Q: The target is the Fe2OG dioxygenase domain of the PKHD-type hydroxylase Syncc9605_1577 from Synechococcus sp.

Target sequence: KVHSLLVSRSSAGESYGWHVDNPFSRNGRRDLSFTCFLSDEDSYEGGSLMIQTGGEDTKEFRLPPGQVVLYPSSTLHCVTPVLSGDRYVCVGWIES

Starting nanobody, numbered sequentially: QLQLVESGGGLVQAGGSLRLSCTASGRPFRMGWFRQGPGKEREFVARIKWSDGSTYYADSVKGRFTISRDNAKNTLYLQMNSLKSEDTAVYYCAAIELPPGPGGKPSASWGKGTRVTVSS

The two are predicted to dock like this:
């Protein structure tokens, strides 16, 4: 069950520090989180989704429009600063 | 927050070459070059990921500009060849820090810029 969809815009200077998503919402459990990239890669700089995969390892995602990253909601993640342009993504959660 | 100091700007004839440098006060996660021409918005030029050296260029500079780094000196370079009048701009160095682990906050830093003027 997909729920709590949100289109988010980040502009120059904006970022989001390391965090995990809340495991519960009024719309249901957040078992998985996803980010669907909406902006063309060439329309902004920075704004990478960073996901901690284990220990000190992190993986960087900055994908073409229409591509989706799916990860457990308990996963540490952050968004690096947008250096230029506008980053649009659609975020949401899945109750599995 | 990193301190970034650019150098190497100046006046050069069209078709000429120039090499810019940017020294960071610490280790970056990613660095890049941006530029702002007269009456224009700041635009991306090139970036490099510090860990593996992978590079990416704006279409307008591909084949003419080369970004590189010296990890030991925390220094970023931009080799600009076959310069055109439209390359006239203030060139800015930018860096992203990604402190390790939870509680760390990603941050961005900008240099003050170095002016490049390409004469016809």
């Amino acid at each position: 069950k997909v729920h709590s969809l949100l289109v988010s815009r980040s502009s120059a200077g904006e970022s989001y520090g390391w965090h995990v998503d809340n495991p519960f919402s009024r719309n249901g459990r957040r078992d998985l989180s996803f980010t669907c990239f909406l902006s063309d890669e060439d329309s902004y700089e920075g704004g990478s989704l960073m996901i901690q995969t284990g220990g000190e390892d992190t993986k960087e995602f900055r994908l073409p429009p229409g591509q989706v990253v799916l990860y457990p909601s308990s996963t540490l993640h952050c968004v690096t600063p947008v250096l230029s342009g506008d980053r649009y993504v659609c975020v949401g959660w899945i109750e599995s | 927050q990193l301190q970034l100091v650019e150098s190497g700007g100046g006046l050069v004839q069209a078709g000429g070459s120039l090499r810019l440098s940017c020294t960071a006060s610490g280790r970056p996660f990613r660095m890049g070059w941006f530029r702002q021409g007269p009456g224009k918005e700041r635009e991306f030029v090139a970036r490099i990921k510090w860990s593996d050296g992978s590079t990416y260029y704006a279409d307008s500079v591909k084949g003419r500009f080369t970004i590189s780094r010296d990890n030991a000196k925390n220094t970023l370079y931009l080799q600009m060849n076959s310069l055109k009048s439209e390359d006239t701009a203030v060139y800015y160095c930018a860096a992203i820090e990604l402190p390790p682990g939870p509680g760390g906050k990603p941050s961005a830093s900008w240099g003050k810029g170095t002016r490049v003027t390409v004469s016809s």

A: Every structure and every effect on binding described here is computed rather than measured.

Q: The first variant changes binder Phe29 to Tyr, Ile96 to His and Pro99 to Leu. On the target, Phe29 rests against Met50, Ile96 meets Thr80 and Leu83, and Pro99 grazes Trp18. What happens?

A: The combination is predicted to be harmful, so the starting design remains the incumbent. Tyr29 hydrogen-bonds to target Glu60, His96 to the Pro81 backbone, and the Leu99 backbone to Trp18. These added bonds do not explain the loss.

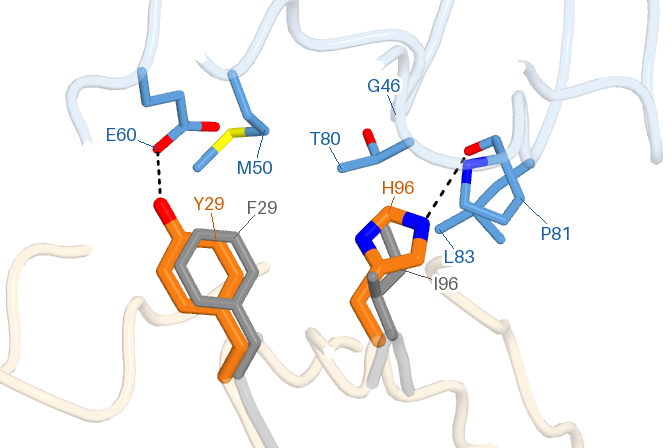
Ile96 to His and Phe29 to Tyr, with old side chains gray, new ones orange, and target residues including Met50, Glu60 and Pro81 blue. These views use one predicted model apiece and draw its polar contacts as dashes; the description keeps to bonds found in a majority of the models.

Q: What about binder Leu98 to Phe? The leucine lies against target Trp18 and Met50.

A: It is predicted to be damaging. Phenylalanine keeps both partners and adds Thr80, but its rigid ring may fit less comfortably.

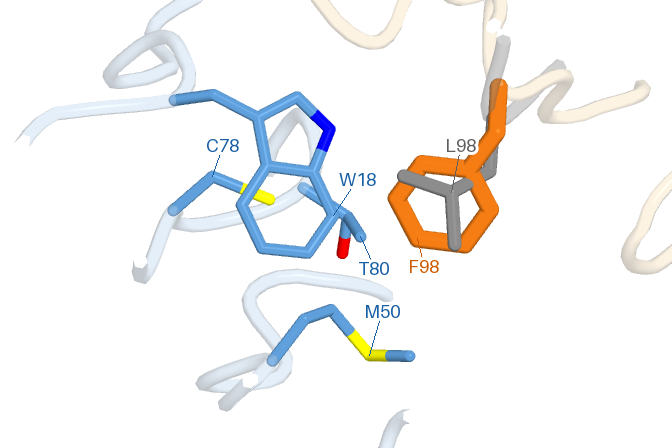
Leu98 to Phe beside target Trp18, Met50 and Thr80.

Q: Next are binder Lys49 to Tyr, Ser107 to Ile and Ala108 to Trp. Lys49 forms a salt bridge with target Glu60, while Ala108 sits against target Pro81, which Ser107 only brushes.

A: This variant is predicted to be severely harmful. It has no reliable placement on the target. Losing the charge pair or crowding Pro81 could be responsible.

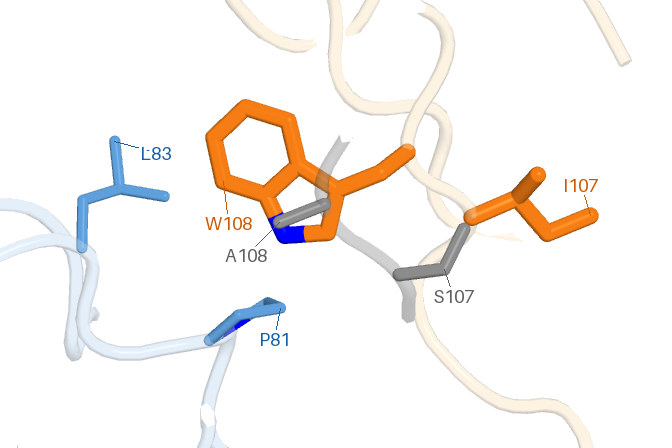
Ala108 to Trp and Ser107 to Ile near target Pro81 and Leu83.

Q: And binder Pro99 to Ser, Pro100 to Ile and Ala108 to Ile? Pro99 grazes target Trp18, Pro100 has no steady partner, and Ala108 meets target Pro81.

A: Together they are predicted to be damaging. Ile100 reaches target Trp18, Glu56 and Thr58, Ile108 adds Leu83, and the binder backbone gains hydrogen bonds to Trp18. However, binder Phe34, Ile96 and Leu98 lose their packing against Glu45, Thr80 and Trp18 respectively, which may outweigh the gains.

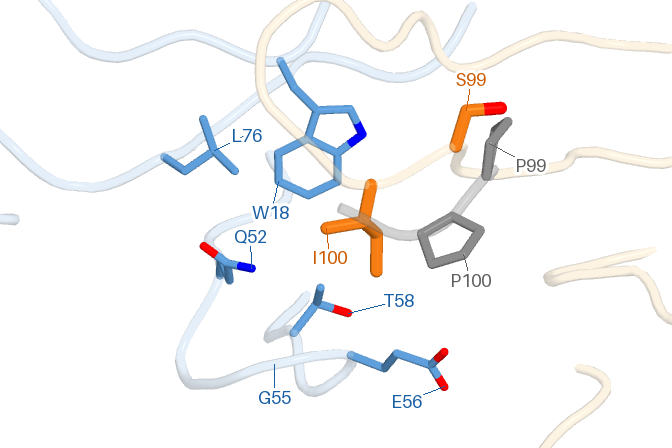
Pro100 to Ile and Pro99 to Ser near target Trp18, Glu56 and Thr58.

Q: Binder Arg47 pairs with target Glu45 but sits near the target's similarly charged Arg62. How does Arg47 to Tyr fare?

A: The prediction is that it is harmful. Tyrosine hardly reaches Glu45, binder Tyr56 loses its hydrogen bond to target Asp42, and binder Ile96 leaves Thr80. The salt bridge seems worth more than any relief from repulsion.

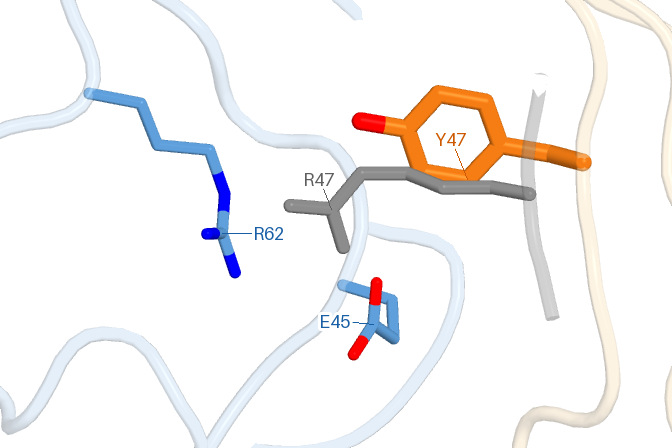
Arg47 to Tyr with target Glu45 and Arg62.

Q: Consider binder Phe29 to Tyr, Arg30 to Ser and Gly104 to Arg. On the target, Phe29 meets Met50, Arg30 forms a salt bridge with Glu60, and Gly104 skims Trp18.

A: This set is predicted to be helpful, and the variant becomes the incumbent. Tyr29 keeps Met50 and hydrogen-bonds to Glu60, perhaps compensating for Ser30, which has no steady contact. Arg104 bonds backbone to backbone with Trp18. No single replacement can take the credit.

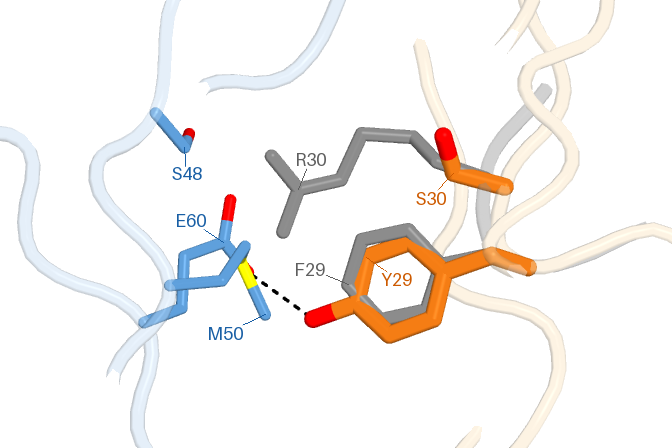
Phe29 to Tyr and Arg30 to Ser near target Met50 and Glu60.

Q: What does binder Ile96 to Thr do, where isoleucine lies against target Thr80 and Leu83?

A: That replacement is predicted to be damaging. Threonine only brushes Thr80, Pro81 and Leu83, and binder Tyr56 loses its bond to target Asp42. A smaller, more polar side chain probably covers this patch poorly.

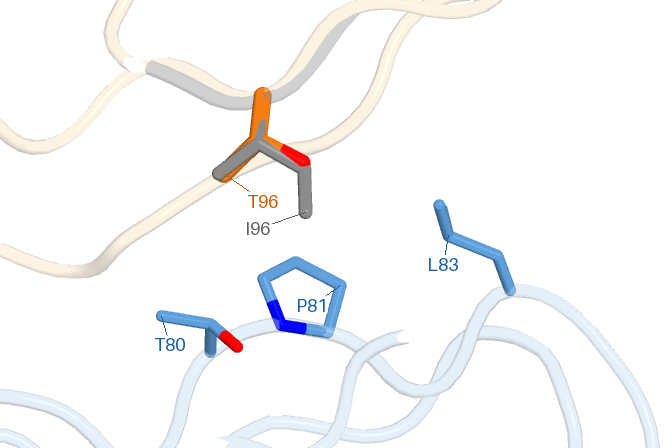
Ile96 to Thr beside target Thr80, Pro81 and Leu83.

Q: In the incumbent, binder Pro100 just grazes target Trp18. What about Pro100 to Val?

A: Valine is predicted to be advantageous and is carried forward. It settles against target Trp18 and Thr58, suggesting that a branched nonpolar side chain, free of proline's backbone constraint, reaches this surface better.

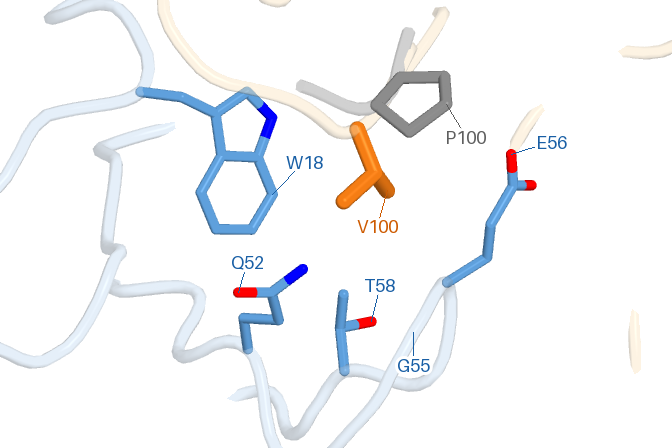
Pro100 to Val with target Trp18 and Thr58.

Q: Now take binder Ile96 to Ser, Gly101 to Met and Pro106 to Leu. On the target, Ile96 meets Thr80 and Leu83, Gly101 skims Trp18 and Leu76, and Pro106 rests on Cys78, Thr80 and Pro81.

A: These are predicted to be very damaging, leaving no dependable binding arrangement. Disturbing two residues that pack around Thr80 is a plausible cause, though Met101 may contribute.

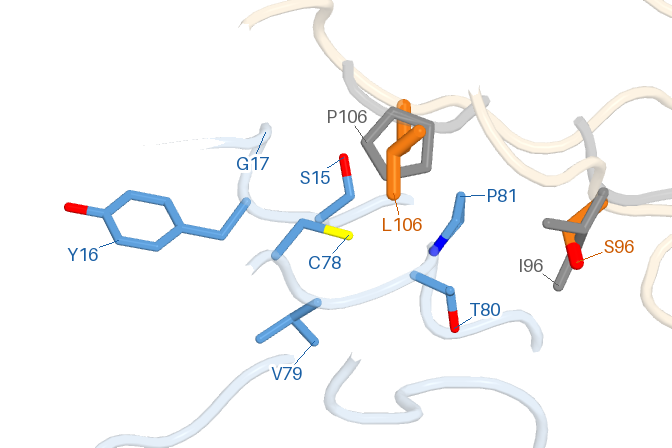
Pro106 to Leu and Ile96 to Ser near target Cys78, Thr80 and Pro81.

Q: What of binder Gly103 to Glu, Lys105 to His and Ser107 to Lys? Lys105 lies along target Ser15 and Gly17, while Gly103 and Ser107 lightly touch target Trp18 and Pro81 respectively.

A: The variant is predicted to be harmful. Glu103 has no steady partner, His105 keeps only Gly17, and Lys107 still just brushes Pro81. Binder Pro99 loses its backbone bond to Trp18 and Val100 loses its packing, so the loop may have shifted.

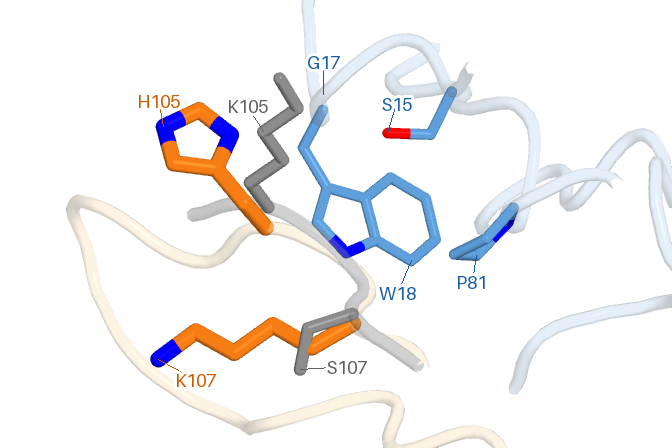
Lys105 to His and Ser107 to Lys near target Ser15, Gly17 and Pro81.

Q: Binder Pro102 leans on target Leu76. How does Pro102 to Arg compare?

A: It is predicted to be tolerated, with essentially no change, and the incumbent stays. Arginine keeps Leu76 and adds target Val20, while binder Gly103 bonds backbone to backbone with Trp18. The extra contacts bring no evident benefit.

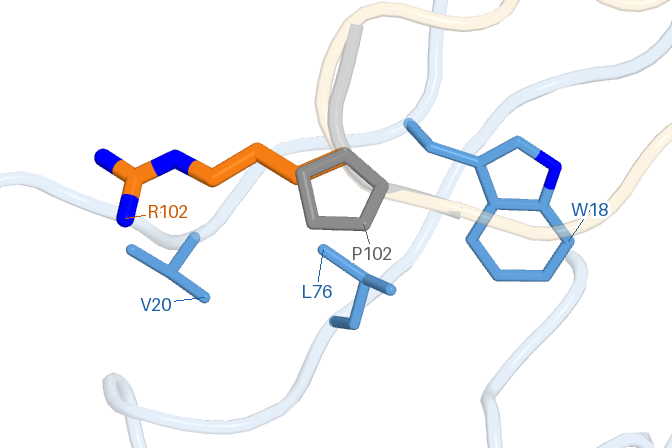
Pro102 to Arg with target Trp18, Val20 and Leu76.

Q: Suppose binder Pro102 to Arg comes with Ser51 to Asn and Pro99 to Ser. Pro102 meets target Leu76, Ser51 has no steady contact, and the Pro99 backbone bonds to target Trp18.

A: Together they are predicted to be helpful, and all three enter the incumbent. Those contacts persist, and Asn51 still has no partner. Binder Leu98 and Gly103 gain backbone bonds to Trp18, although Leu98 stops packing against it and Val100 leaves target Thr58. The loop may sit better, but Arg102 alone does not account for the gain.

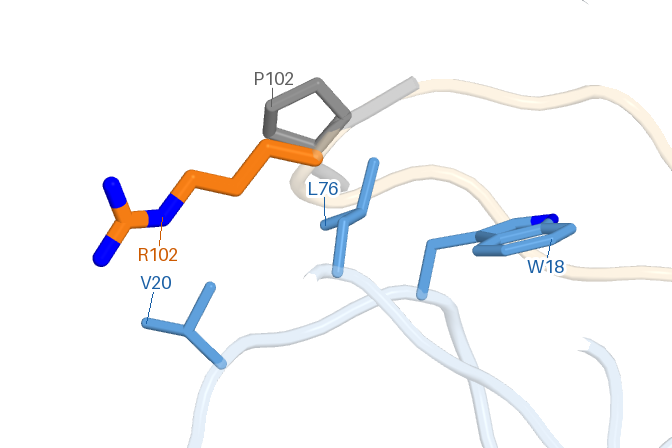
Pro102 to Arg beside target Trp18, Val20 and Leu76.

Q: And binder Val100 to Ala, Gly101 to Ala and Ser107 to Gln? On the target, Val100 presses against Trp18, Gly101 skims Trp18 and Leu76, and Ser107 grazes Pro81.

A: This trio is predicted to be damaging. The partners stay the same, so the contacts offer no clear explanation.

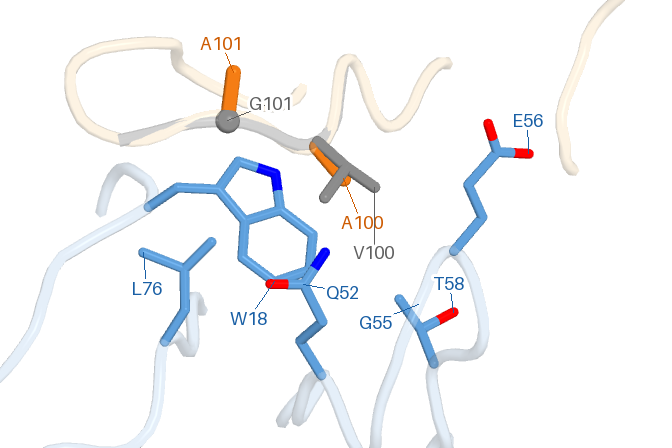
Val100 to Ala and Gly101 to Ala near target Trp18, Thr58 and Leu76.

Q: How about binder Val100 to Trp, Gly101 to Leu and Arg102 to Met? Val100 meets target Trp18, Arg102 meets target Leu76, and Gly101 brushes both.

A: They are predicted to be strongly harmful. Trp100 adds target Thr58 and Met102 adds His19, while Leu101 only grazes Trp18. Binder Leu98 loses its Trp18 bond and Met50 packing, and Tyr56 loses Asp42. Extra bulk in the loop may displace these other contacts.

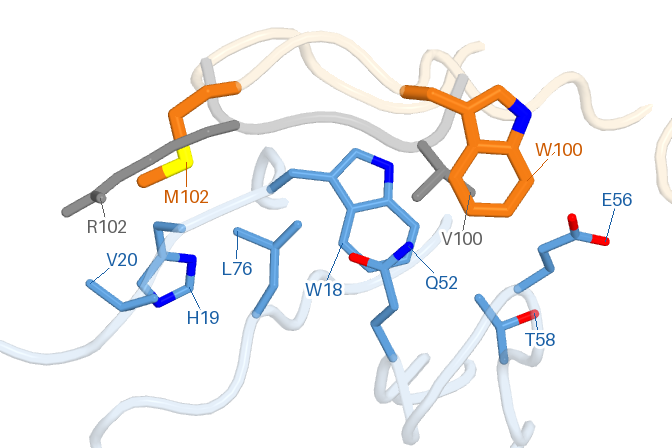
Val100 to Trp and Arg102 to Met near target Trp18, His19, Thr58 and Leu76.

Q: Another variant has binder Tyr29 to Pro, Arg47 to Gln and Arg104 to Ser. On the target, Tyr29 engages Met50 and Glu60, Arg47 pairs with Glu45, and the Arg104 backbone bonds to Trp18.

A: It is predicted to be severely damaging, and its placement is uncertain. Removing both an aromatic contact and a salt bridge may be too much, though the effects cannot be separated.

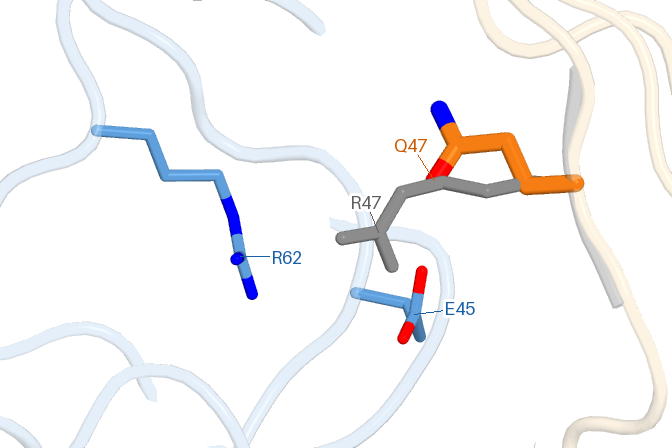
Arg47 to Gln near target Glu45 and Arg62, with the variant overlaid on the incumbent's pose.

Q: What happens with binder Pro106 to Asn, where proline rests on target Cys78, Thr80 and Pro81?

A: Asparagine is predicted to be harmful. It trades that packing for a hydrogen bond to target Trp18. Binder Ile96 also loses Thr80, and Leu98 loses Met50 and its Trp18 bond. Proline's ring probably both covers this patch and braces the loop.

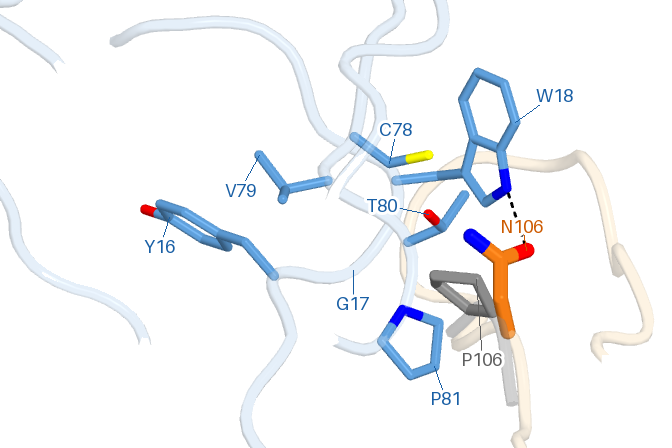
Pro106 to Asn with target Trp18, Cys78, Thr80 and Pro81.

Q: Which design is best overall?

A: The incumbent, carrying Phe29 to Tyr, Arg30 to Ser, Ser51 to Asn, Pro99 to Ser, Pro100 to Val, Pro102 to Arg and Gly104 to Arg. Together these are predicted to be highly advantageous over the start, with a confidently modelled interface.

Its sequence: QLQLVESGGGLVQAGGSLRLSCTASGRPYSMGWFRQGPGKEREFVARIKWNDGSTYYADSVKGRFTISRDNAKNTLYLQMNSLKSEDTAVYYCAAIELSVGRGRKPSASWGKGTRVTVSS

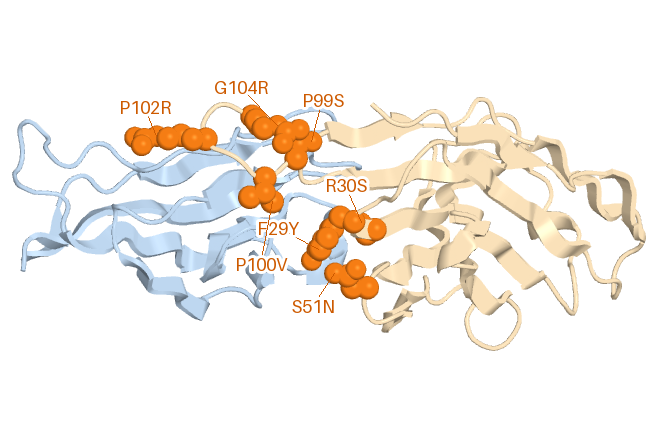
The whole final complex, with the target pale blue, the binder pale orange and side chains that differ from the start as orange spheres.

Q: What does this target want from a binder?

A: The predictions favor positive binder residues opposite the target's glutamates, Arg47 at Glu45 and Lys49 at Glu60, supported by hydrogen bonds from Tyr29 to Glu60 and Tyr56 to Asp42. Binder Phe34, Phe44 and Trp110 supply aromatic packing around target Glu45 and Leu83.

They also favor moderately sized nonpolar side chains in the binder's long loop: Ile96, Pro106 and Ala108 along the target stretch from Cys78 to Leu83, Leu98 on Met50, and Val100 on Trp18. That tryptophan also hydrogen-bonds with the binder backbone at positions 98, 99, 103 and 104.

They disfavor losing the Arg47 salt bridge, placing polar residues at binder positions 96 or 106, enlarging Leu98 to Phe, and adding bulk across positions 100 to 102 at once. A new contact is no guarantee of better predicted binding, especially when it costs existing packing.